Q: A tryptophan sits on a loop of this bacterial MmcQ/YjbR family DNA-binding protein. What faces it?

A: The heavy chain of an antibody Fv. Every structure and binding verdict here comes from computation, not experiment.

Q: These are the sequences, numbered sequentially along each chain.

Target: MSFSGATEEVQWEDHLLFKVGGKIFVISALDNTAENMMSMKCDPEIFDELVESEGIVPAPYLAKAKWIAVKKNCRLKPAELKALIKTSYNLVFQKLPKRVKTEIQFPS

Starting Fv: VH: EVQLVESGGGLVQPGGSLRLSCVASGFTSSLYSENWVRQAPGKGLEWLSYINDAFDLIYYADSVKGRFTISRDNAKNSMYLQMNSLRAEDTAVYYCVRDDMVKDSSGGFYQRPSWGQGTLVTVSS VL: DIVMTQSPLSLPVTPGEPASISCRSSQSLRVGSNSALDWYLQKPGQSPQLLIYLASKRASGVPDRFSGSGSGTDFTLKISRVEAEDVGVYYCMQVYELLTFGQGTRLEIK

In silico complex, binder last:
């Protein structure tokens, strides 16, 4: 939410989609009973190591794209989770068209 | 009533090019993937390409990589397959396939597929 | 890529007889408590029609003589009593990631 150009959208009535430039960078469950709390794009260099951690798995349907799912029982500190979210935002932002990046950085 | 309609097929000589279109209507999901799948006469189904615009993902089968390009126009709710350097073995019916991610009544998620009617591409020397 | 292996490839049957088709994936298709495997029937001259999704759930309008079972890597489609309208090619398809298909099983009335 503190990311430039980020928007949010409700999906299935129980999830939030966070987007930048029309592309998703985080999926978050609104329901406390959901097994997967959040999913996000992961740095490919740390993906294999990170999914070995308790409560972190390859995201269903998105593992080939190096997305992770974070469960409620993960051992991430709040700062570490925020860093993963920021990494996801940056990975998605970097791939946006130059015109779109410029609009996000320098809004009229 | 969801619907997918392919167009752009036809007869072309080897080395030629064609552009296929797939127009979607009646869909309400914002989370979905789109695919091109082909079927040569008397043969099985072969996946060719995938686009998931919401996640900024594009993939190709090795058999078409470098020759085929998938793209999407969100304003027209349309997907395209640009086919270059066509070969006789590319002769097939080409289908667009859309997989909507839906939540079933038991709380699980699944990919709900929809298929177009197909468009015939004939590459003849 | 996930390789889907289907058997038999040709299945001649007598009407009223049961039929069984096997499909194996090169890696697990499990998503939660379900498996991301669909079964299709392609009748002559038509596009593929969904029969079974999530390995075992019948699509809308599909007769209850069709059933799917299995999980993980091994899956089976069964037809309890084959009817003449069931003629066509049956495909298993994984939807776990990039789509891949079994080779197809041609069901014919003998």
């Amino acid at each position: 939410m503190s990311f430039s150009g980020a928007t949010e959208e409700v999906q299935w009535e129980d999830h939030l989609l966070f987007k930048v430039g029309g592309k998703i960078f985080v999926i978050s469950a609104l329901d406390n009973t959901a097994e997967n709390m959040m999913s996000m794009k992961c740095d490919p260099e740390i993906f294999d190591e990170l999914v070995e951690s308790e409560g972190i798995v390859p995201a269903p349907y998105l593992a080939k794209a190096k997305w992770i799912a974070v469960k409620k029982n993960c051992r991430l500190k709040p700062a570490e989770l925020k860093a993963l979210i920021k990494t996801s935002y940056n990975l998605v932002f970097q791939k946006l068209p130059k015109r779109v990046k410029t609009e996000i950085q320098f809004p009229s | 009533e969801v619907q997918l309609v392919e167009s752009g097929g036809g007869l072309v000589q080897p080395g030629g090019s064609l552009r296929l279109s797939c127009v979607a209507s009646g869909f309400t999901s914002s989370l979905y993937s789109e695919n091109w799948v082909r079927q040569a006469p008397g043969k099985g189904l072969e996946w060719l390409s995938y686009i998931n615009d919401a996640f900024d993902l594009i993939y190709y089968a090795d058999s078409v990589k470098g020759r085929f390009t998938i793209s999407r126009d969100n304003a027209k709710n349309s997907m395209y397959l640009q086919m270059n350097s066509l070969r006789a073995e590319d002769t097939a019916v080409y289908y667009c396939v859309r997989d909507d991610m839906v939540k079933d009544s038991s709380g699980g998620f699944y990919q709900r597929p929809s298929w177009g009617q197909g468009t015939l591409v004939t590459v003849s020397s | 890529d996930i390789v889907m292996t289907q058997s038999p490839l040709s299945l001649p049957v007598t009407p009223g007889e049961p039929a069984s088709i096997s499909c194996r994936s090169s890696q697990s298709l499990r998503v939660g408590s379900n498996s991301a495997l669909d079964w299709y029937l392609q009748k002559p001259g038509q596009s593929p029609q969904l029969l079974i999704y999530l390995a075992s759930k019948r699509a809308s309008g599909v007769p209850d003589r069709f059933s799917g079972s299995g999980s993980g890597t091994d899956f089976t489609l069964k037809i309890s009593r084959v009817e003449a309208e069931d003629v066509g090619v049956y495909y298993c398809m994984q939807v776990y990631e990039l789509l891949t298909f079994g080779q197809g099983t041609r069901l014919e009335i003998k």

What does heavy-chain S30P with light-chain G32Y do?

A: S30 hydrogen-bonds to target Q11, while G32 has no steady partner. The mutant is about level by the score, so the starting design remains the incumbent. P30 rests against Q11 and Y32 against target N36 and P60, perhaps offsetting the lost hydrogen bond.

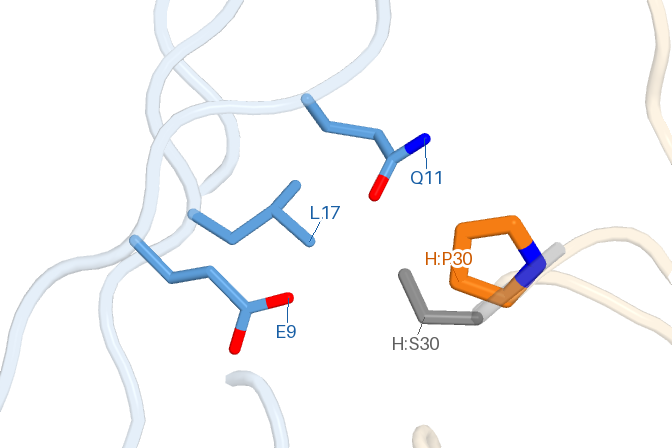
Heavy-chain S30P near target E9, Q11 and L17, with the old side chain gray, the new orange and target residues blue. Each close-up shows one of several predicted models, with close polar atoms joined by dashes; a bond that most other predictions lack is treated as absent in the text.

Q: And heavy-chain A54S/D56Q?

A: In CDR-H2, A54 pairs backbones with target I24, and D56 lies against target K23. The mutant is predicted to bind more tightly and becomes the incumbent. S54 keeps the pairing, while Q56 also reaches target V92 and K95, hydrogen-bonding with both. That reach probably helps, though neither change appears alone.

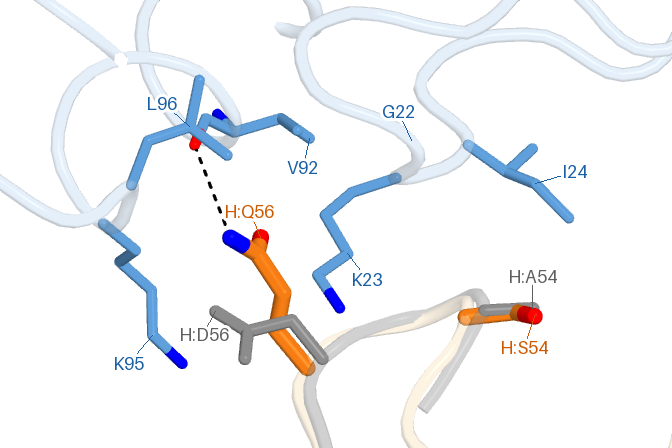
Heavy-chain A54S/D56Q beside target K23, I24, V92 and K95.

Q: What about heavy-chain S54N/F109Y with light-chain L98I?

A: S54 touches target I24 and L98 target K64. F109, in CDR-H3, packs against the tryptophan, target W12, and H15, and its backbone bonds to target Y61. These changes are predicted to weaken binding. Y109 trades the Y61 bond for one to target D14, and heavy-chain M101 and K103 lose contacts with W12, suggesting a disturbed loop.

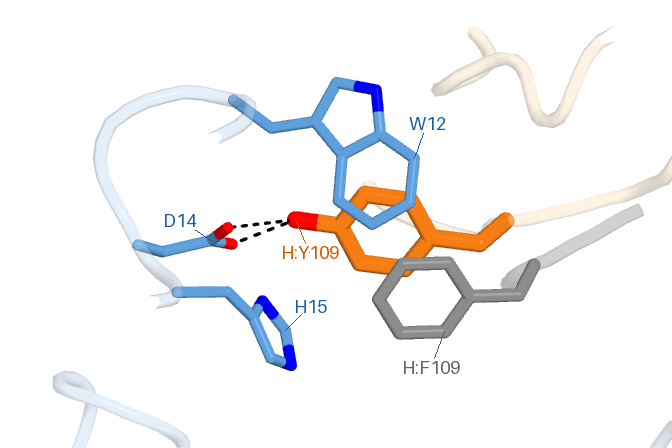
Heavy-chain F109Y with target W12, D14 and H15.

Q: Heavy-chain S29W/M101Q with light-chain L54M?

A: S29 has no steady contact, L54 grazes target Y61, and M101 touches both Y61 and W12, bonding to the latter through its backbone. The mutant is far inferior by the score. W29 reaches W12, but Q101 loses Y61 and the backbone bond. A polar amide may suit these rings less than methionine does.

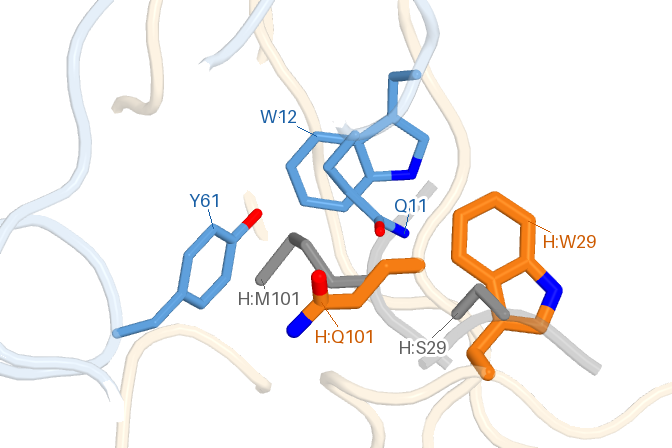
Heavy-chain S29W/M101Q near target Q11, W12 and Y61.

Q: How does heavy-chain S30R/L31P/Y59L fare?

A: S30 hydrogen-bonds to target E9 and Q11, L31 nestles among target Q11, W12 and L17, and Y59 leans on target K64. The trio is predicted to destabilize the complex greatly. No reliable binding mode emerges, so new contacts are unknown. Proline could distort CDR-H1, but that is conjecture.

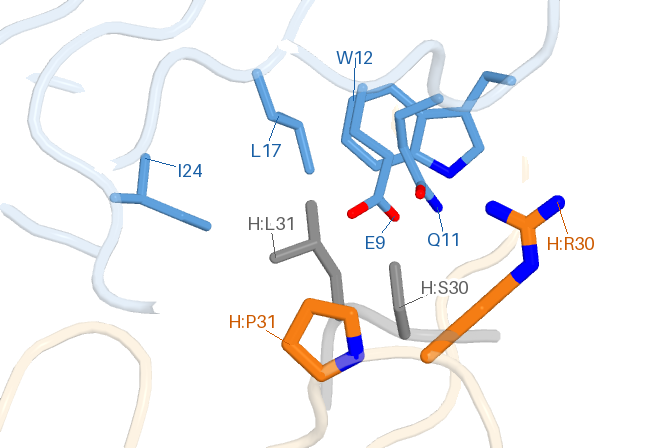
Heavy-chain S30R/L31P, overlaid on the earlier design's pose, near target E9, Q11, W12 and L17.

Q: Heavy-chain M101E/F109V with light-chain L98E?

A: M101 and F109 both cover target W12, and L98 meets target K64. Predicted binding is much weaker, and the Fv cannot be placed with confidence. Two new acids and a small valine plausibly remove too much nonpolar contact.

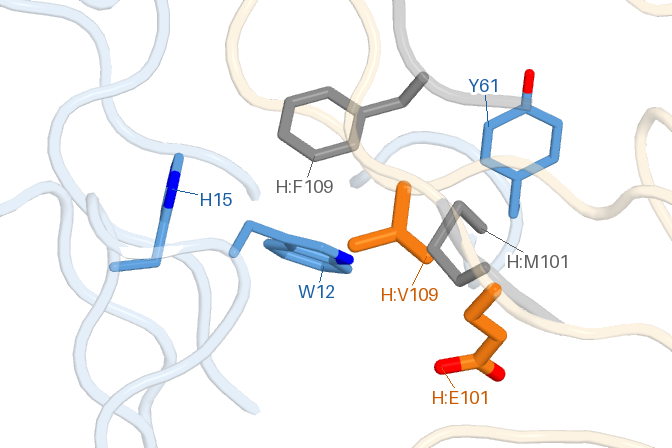
Heavy-chain M101E/F109V, overlaid on the earlier design's pose, with target W12, H15 and Y61.

Q: What happens with heavy-chain S54G and light-chain V95N?

A: S54 both pairs with and packs against target I24, while V95 only brushes target Y61. This mutant is inferior by the score. N95 remains marginal, and G54 keeps the backbone bond but loses the packing. Glycine may also loosen the loop.

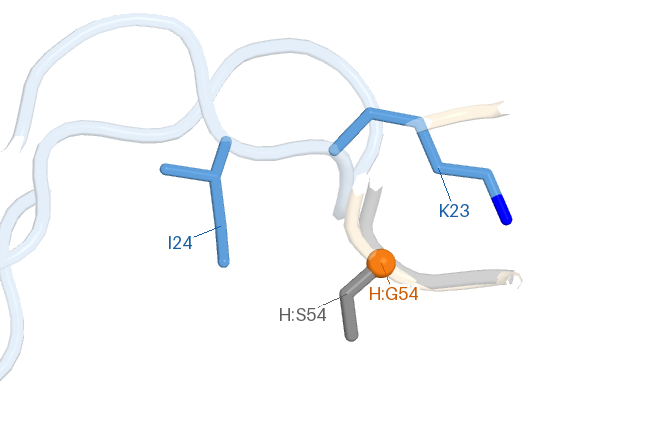
Heavy-chain S54G beside target K23 and I24.

Q: And heavy-chain F109L with light-chain G32D?

A: F109 contacts target W12, H15 and Y61, whereas G32 holds nothing steadily. The pair is predicted to stabilize the complex, making this the incumbent. L109 keeps only W12, and D32 finds no steady partner, so the contacts do not explain the gain.

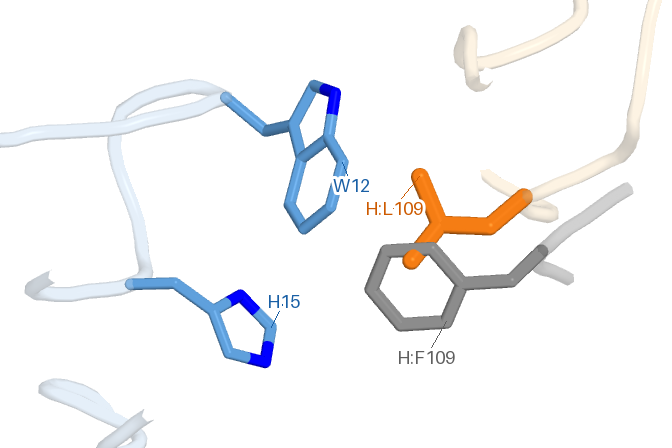
Heavy-chain F109L with target W12 and H15.

Q: Heavy-chain L57Y/Y59D/Y110H?

A: L57 rests on target A65 and Y59 on target K64, with Y110 skimming target Y61. The mutant is predicted to bind more weakly. Y57 adds contact with K64, but D59 scarcely reaches it, and heavy-chain D53 loses its backbone bond to target K23. The lysine may prefer a ring along its hydrocarbon stem to a short acid nearby.

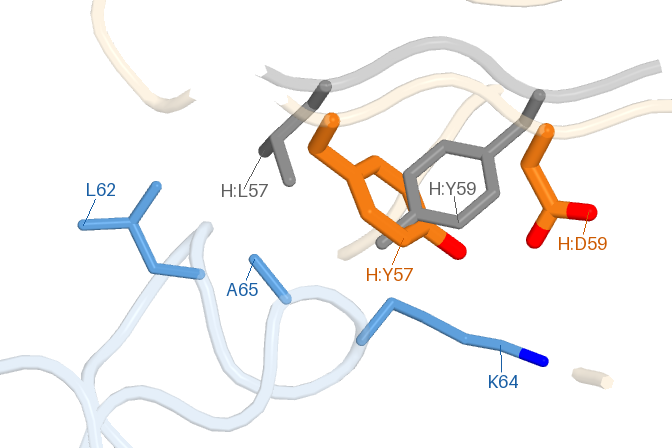
Heavy-chain L57Y/Y59D near target L62, K64 and A65.

Q: What of heavy-chain F55Y with light-chain V31R?

A: F55 sits in a hydrophobic pocket of target I24, I27, L62 and W67, and V31 touches target P60 and Y61. These changes are predicted to weaken binding sharply, leaving no trustworthy pose. Burying a hydroxyl could be costly, as could crowding in an arginine, and the two effects cannot be separated.

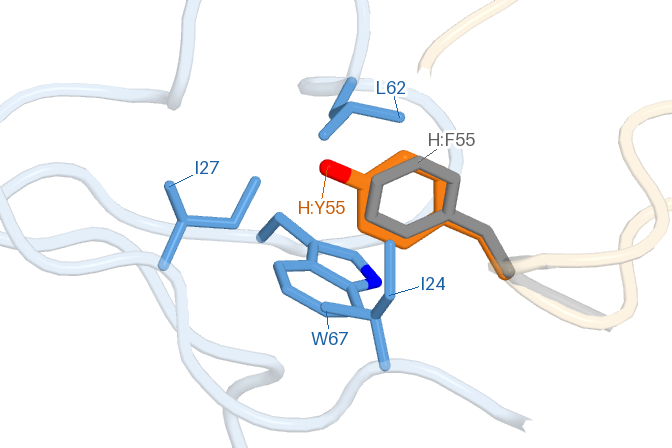
Heavy-chain F55Y among target I24, I27, L62 and W67.

Q: Light-chain V95P/E97D?

A: In CDR-L3, V95 grazes target Y61, while E97 lies against target K64 and bonds to its backbone. Predicted binding is essentially unchanged, and the incumbent stays. D97 keeps both interactions. Light-chain Y96 gains contacts with target P60 and Y61 as heavy-chain S54 loses its packing on I24, possibly an even trade.

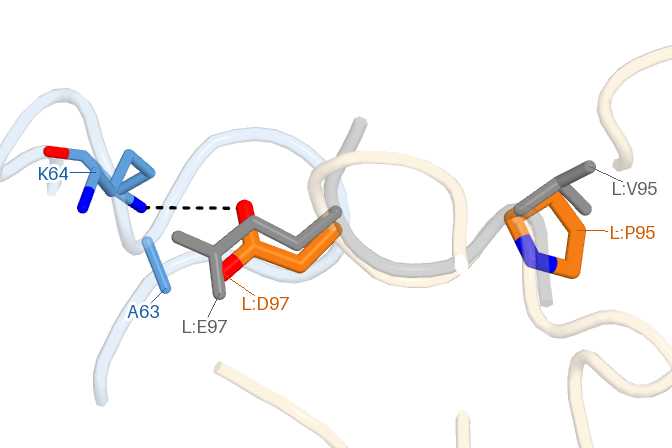
Light-chain V95P/E97D near target A63 and K64.

Q: How about heavy-chain S30R/M101R/L109Y?

A: S30 bonds to target Q11, M101 spans target W12 and Y61, and L109 touches W12. The mutant is far inferior by the score and has no dependable pose. S30R and the loss of M101 each recur from earlier poor mutants, so both are suspects.

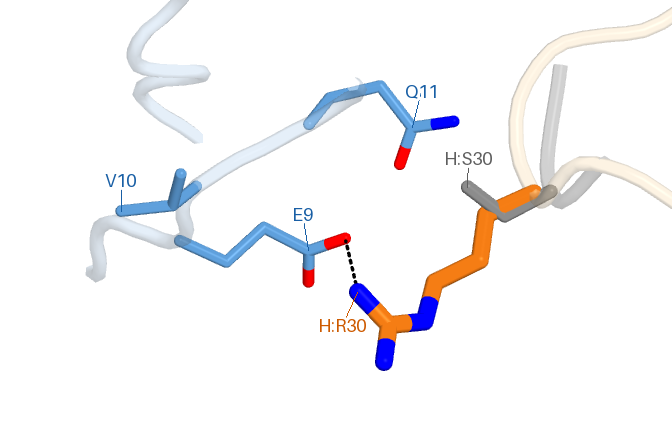
Heavy-chain S30R near target E9, V10 and Q11.

Q: Heavy-chain Q56E with light-chain Y96L?

A: Q56 touches target K23 and K95 and hydrogen-bonds with V92 and K95, while Y96 skims target Y61. The pair is predicted to destabilize the complex greatly. L96 stays peripheral, and E56 retains only K23, like the original aspartate. Despite the nearby lysines, an amide seems preferable, probably because it can donate a hydrogen bond to the V92 backbone and a carboxylate cannot.

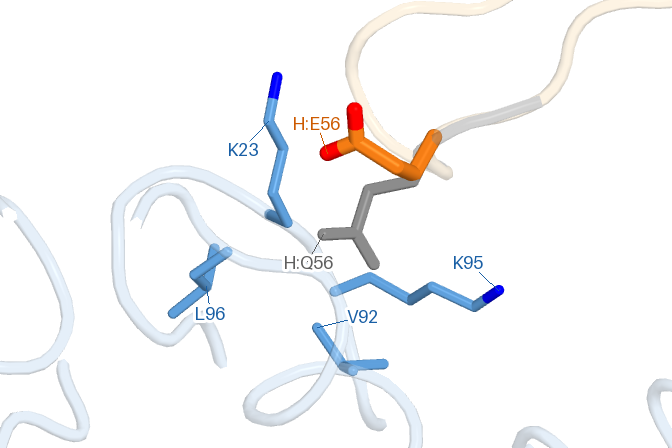
Heavy-chain Q56E with target K23, V92 and K95.

Q: And heavy-chain S54D/Y59N/L109Y?

A: These positions meet target I24, K64 and W12, respectively. The mutant is predicted to bind far more weakly. D54 holds I24, but N59 nearly loses K64. Y109 adds target H15 and a bond to D14, while heavy-chain K103 again slips off W12. Losing the ring at 59 or adding the hydroxyl at 109 may be responsible.

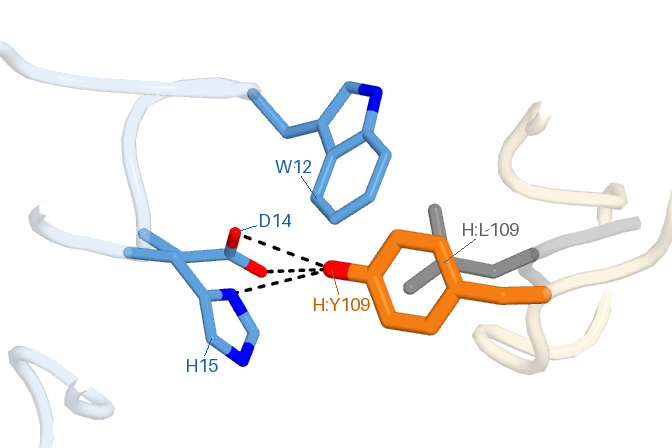
Heavy-chain L109Y with target W12, D14 and H15.

Q: What about heavy-chain L109F with light-chain V95P/Y96I?

A: L109 touches only target W12, and V95 and Y96 both brush target Y61. The changes are predicted to strengthen binding, and this mutant becomes the incumbent. F109 regains target H15 and the backbone bond to Y61, while P95 and I96 stay marginal. Light-chain D32 now touches target E35, though light-chain V31 leaves Y61 and heavy-chain K103 leaves W12. The restored ring may help, but leucine also featured in a gain, so credit is uncertain.

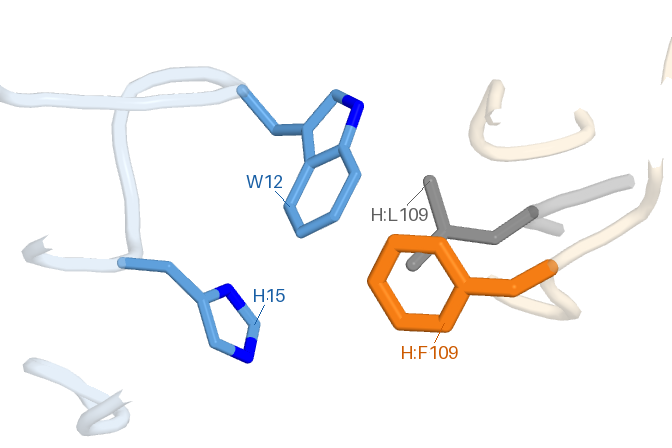
Heavy-chain L109F with target W12 and H15.

Q: Which design is best overall?

A: That last incumbent, which is far superior to the start by the score and has a confidently predicted interface. It carries heavy-chain A54S/D56Q and light-chain G32D/V95P/Y96I. Here D32 forms a salt bridge with target K71, although it also sits near the like-charged E35.

Final Fv: VH: EVQLVESGGGLVQPGGSLRLSCVASGFTSSLYSENWVRQAPGKGLEWLSYINDSFQLIYYADSVKGRFTISRDNAKNSMYLQMNSLRAEDTAVYYCVRDDMVKDSSGGFYQRPSWGQGTLVTVSS VL: DIVMTQSPLSLPVTPGEPASISCRSSQSLRVDSNSALDWYLQKPGQSPQLLIYLASKRASGVPDRFSGSGSGTDFTLKISRVEAEDVGVYYCMQPIELLTFGQGTRLEIK

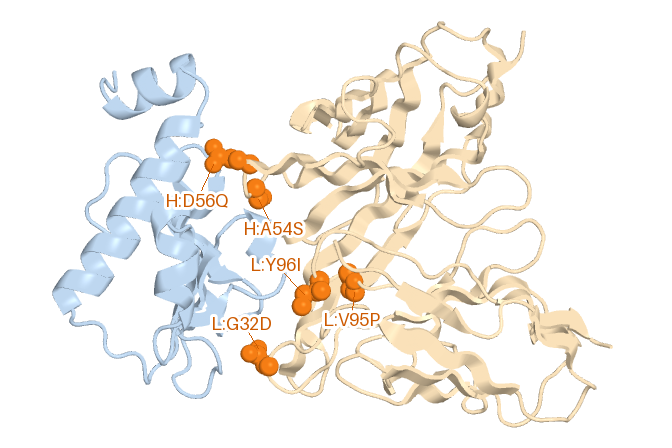
The final complex, with the target pale blue, the Fv pale orange and side chains that differ from the start as orange spheres.

Q: So what does this target want from a binder?

A: The predictions favor nonpolar cover for target W12 and its neighbors, supplied by heavy-chain L31, M101 and phenylalanine or leucine at 109. In CDR-H2 they favor serine at 54 against target I24, F55 in the hydrophobic pocket, a neutral amide at 56 reaching target V92 and K95, and the Y59 ring along target K64. Heavy-chain S30 bonds to target E9 and Q11, and heavy-chain D53 and K103 form salt bridges with target K23 and D14. Light-chain V31 covers target P60, while E97 and L98 flank K64.

On the heavy chain, the predictions argue against polar or charged replacements for M101, tyrosine at 55 or 109, arginine at 30, proline at 31, glycine at 54, an acid at 56 and shorter side chains at 59. Every mutant combines changes, so each of these preferences is an inference.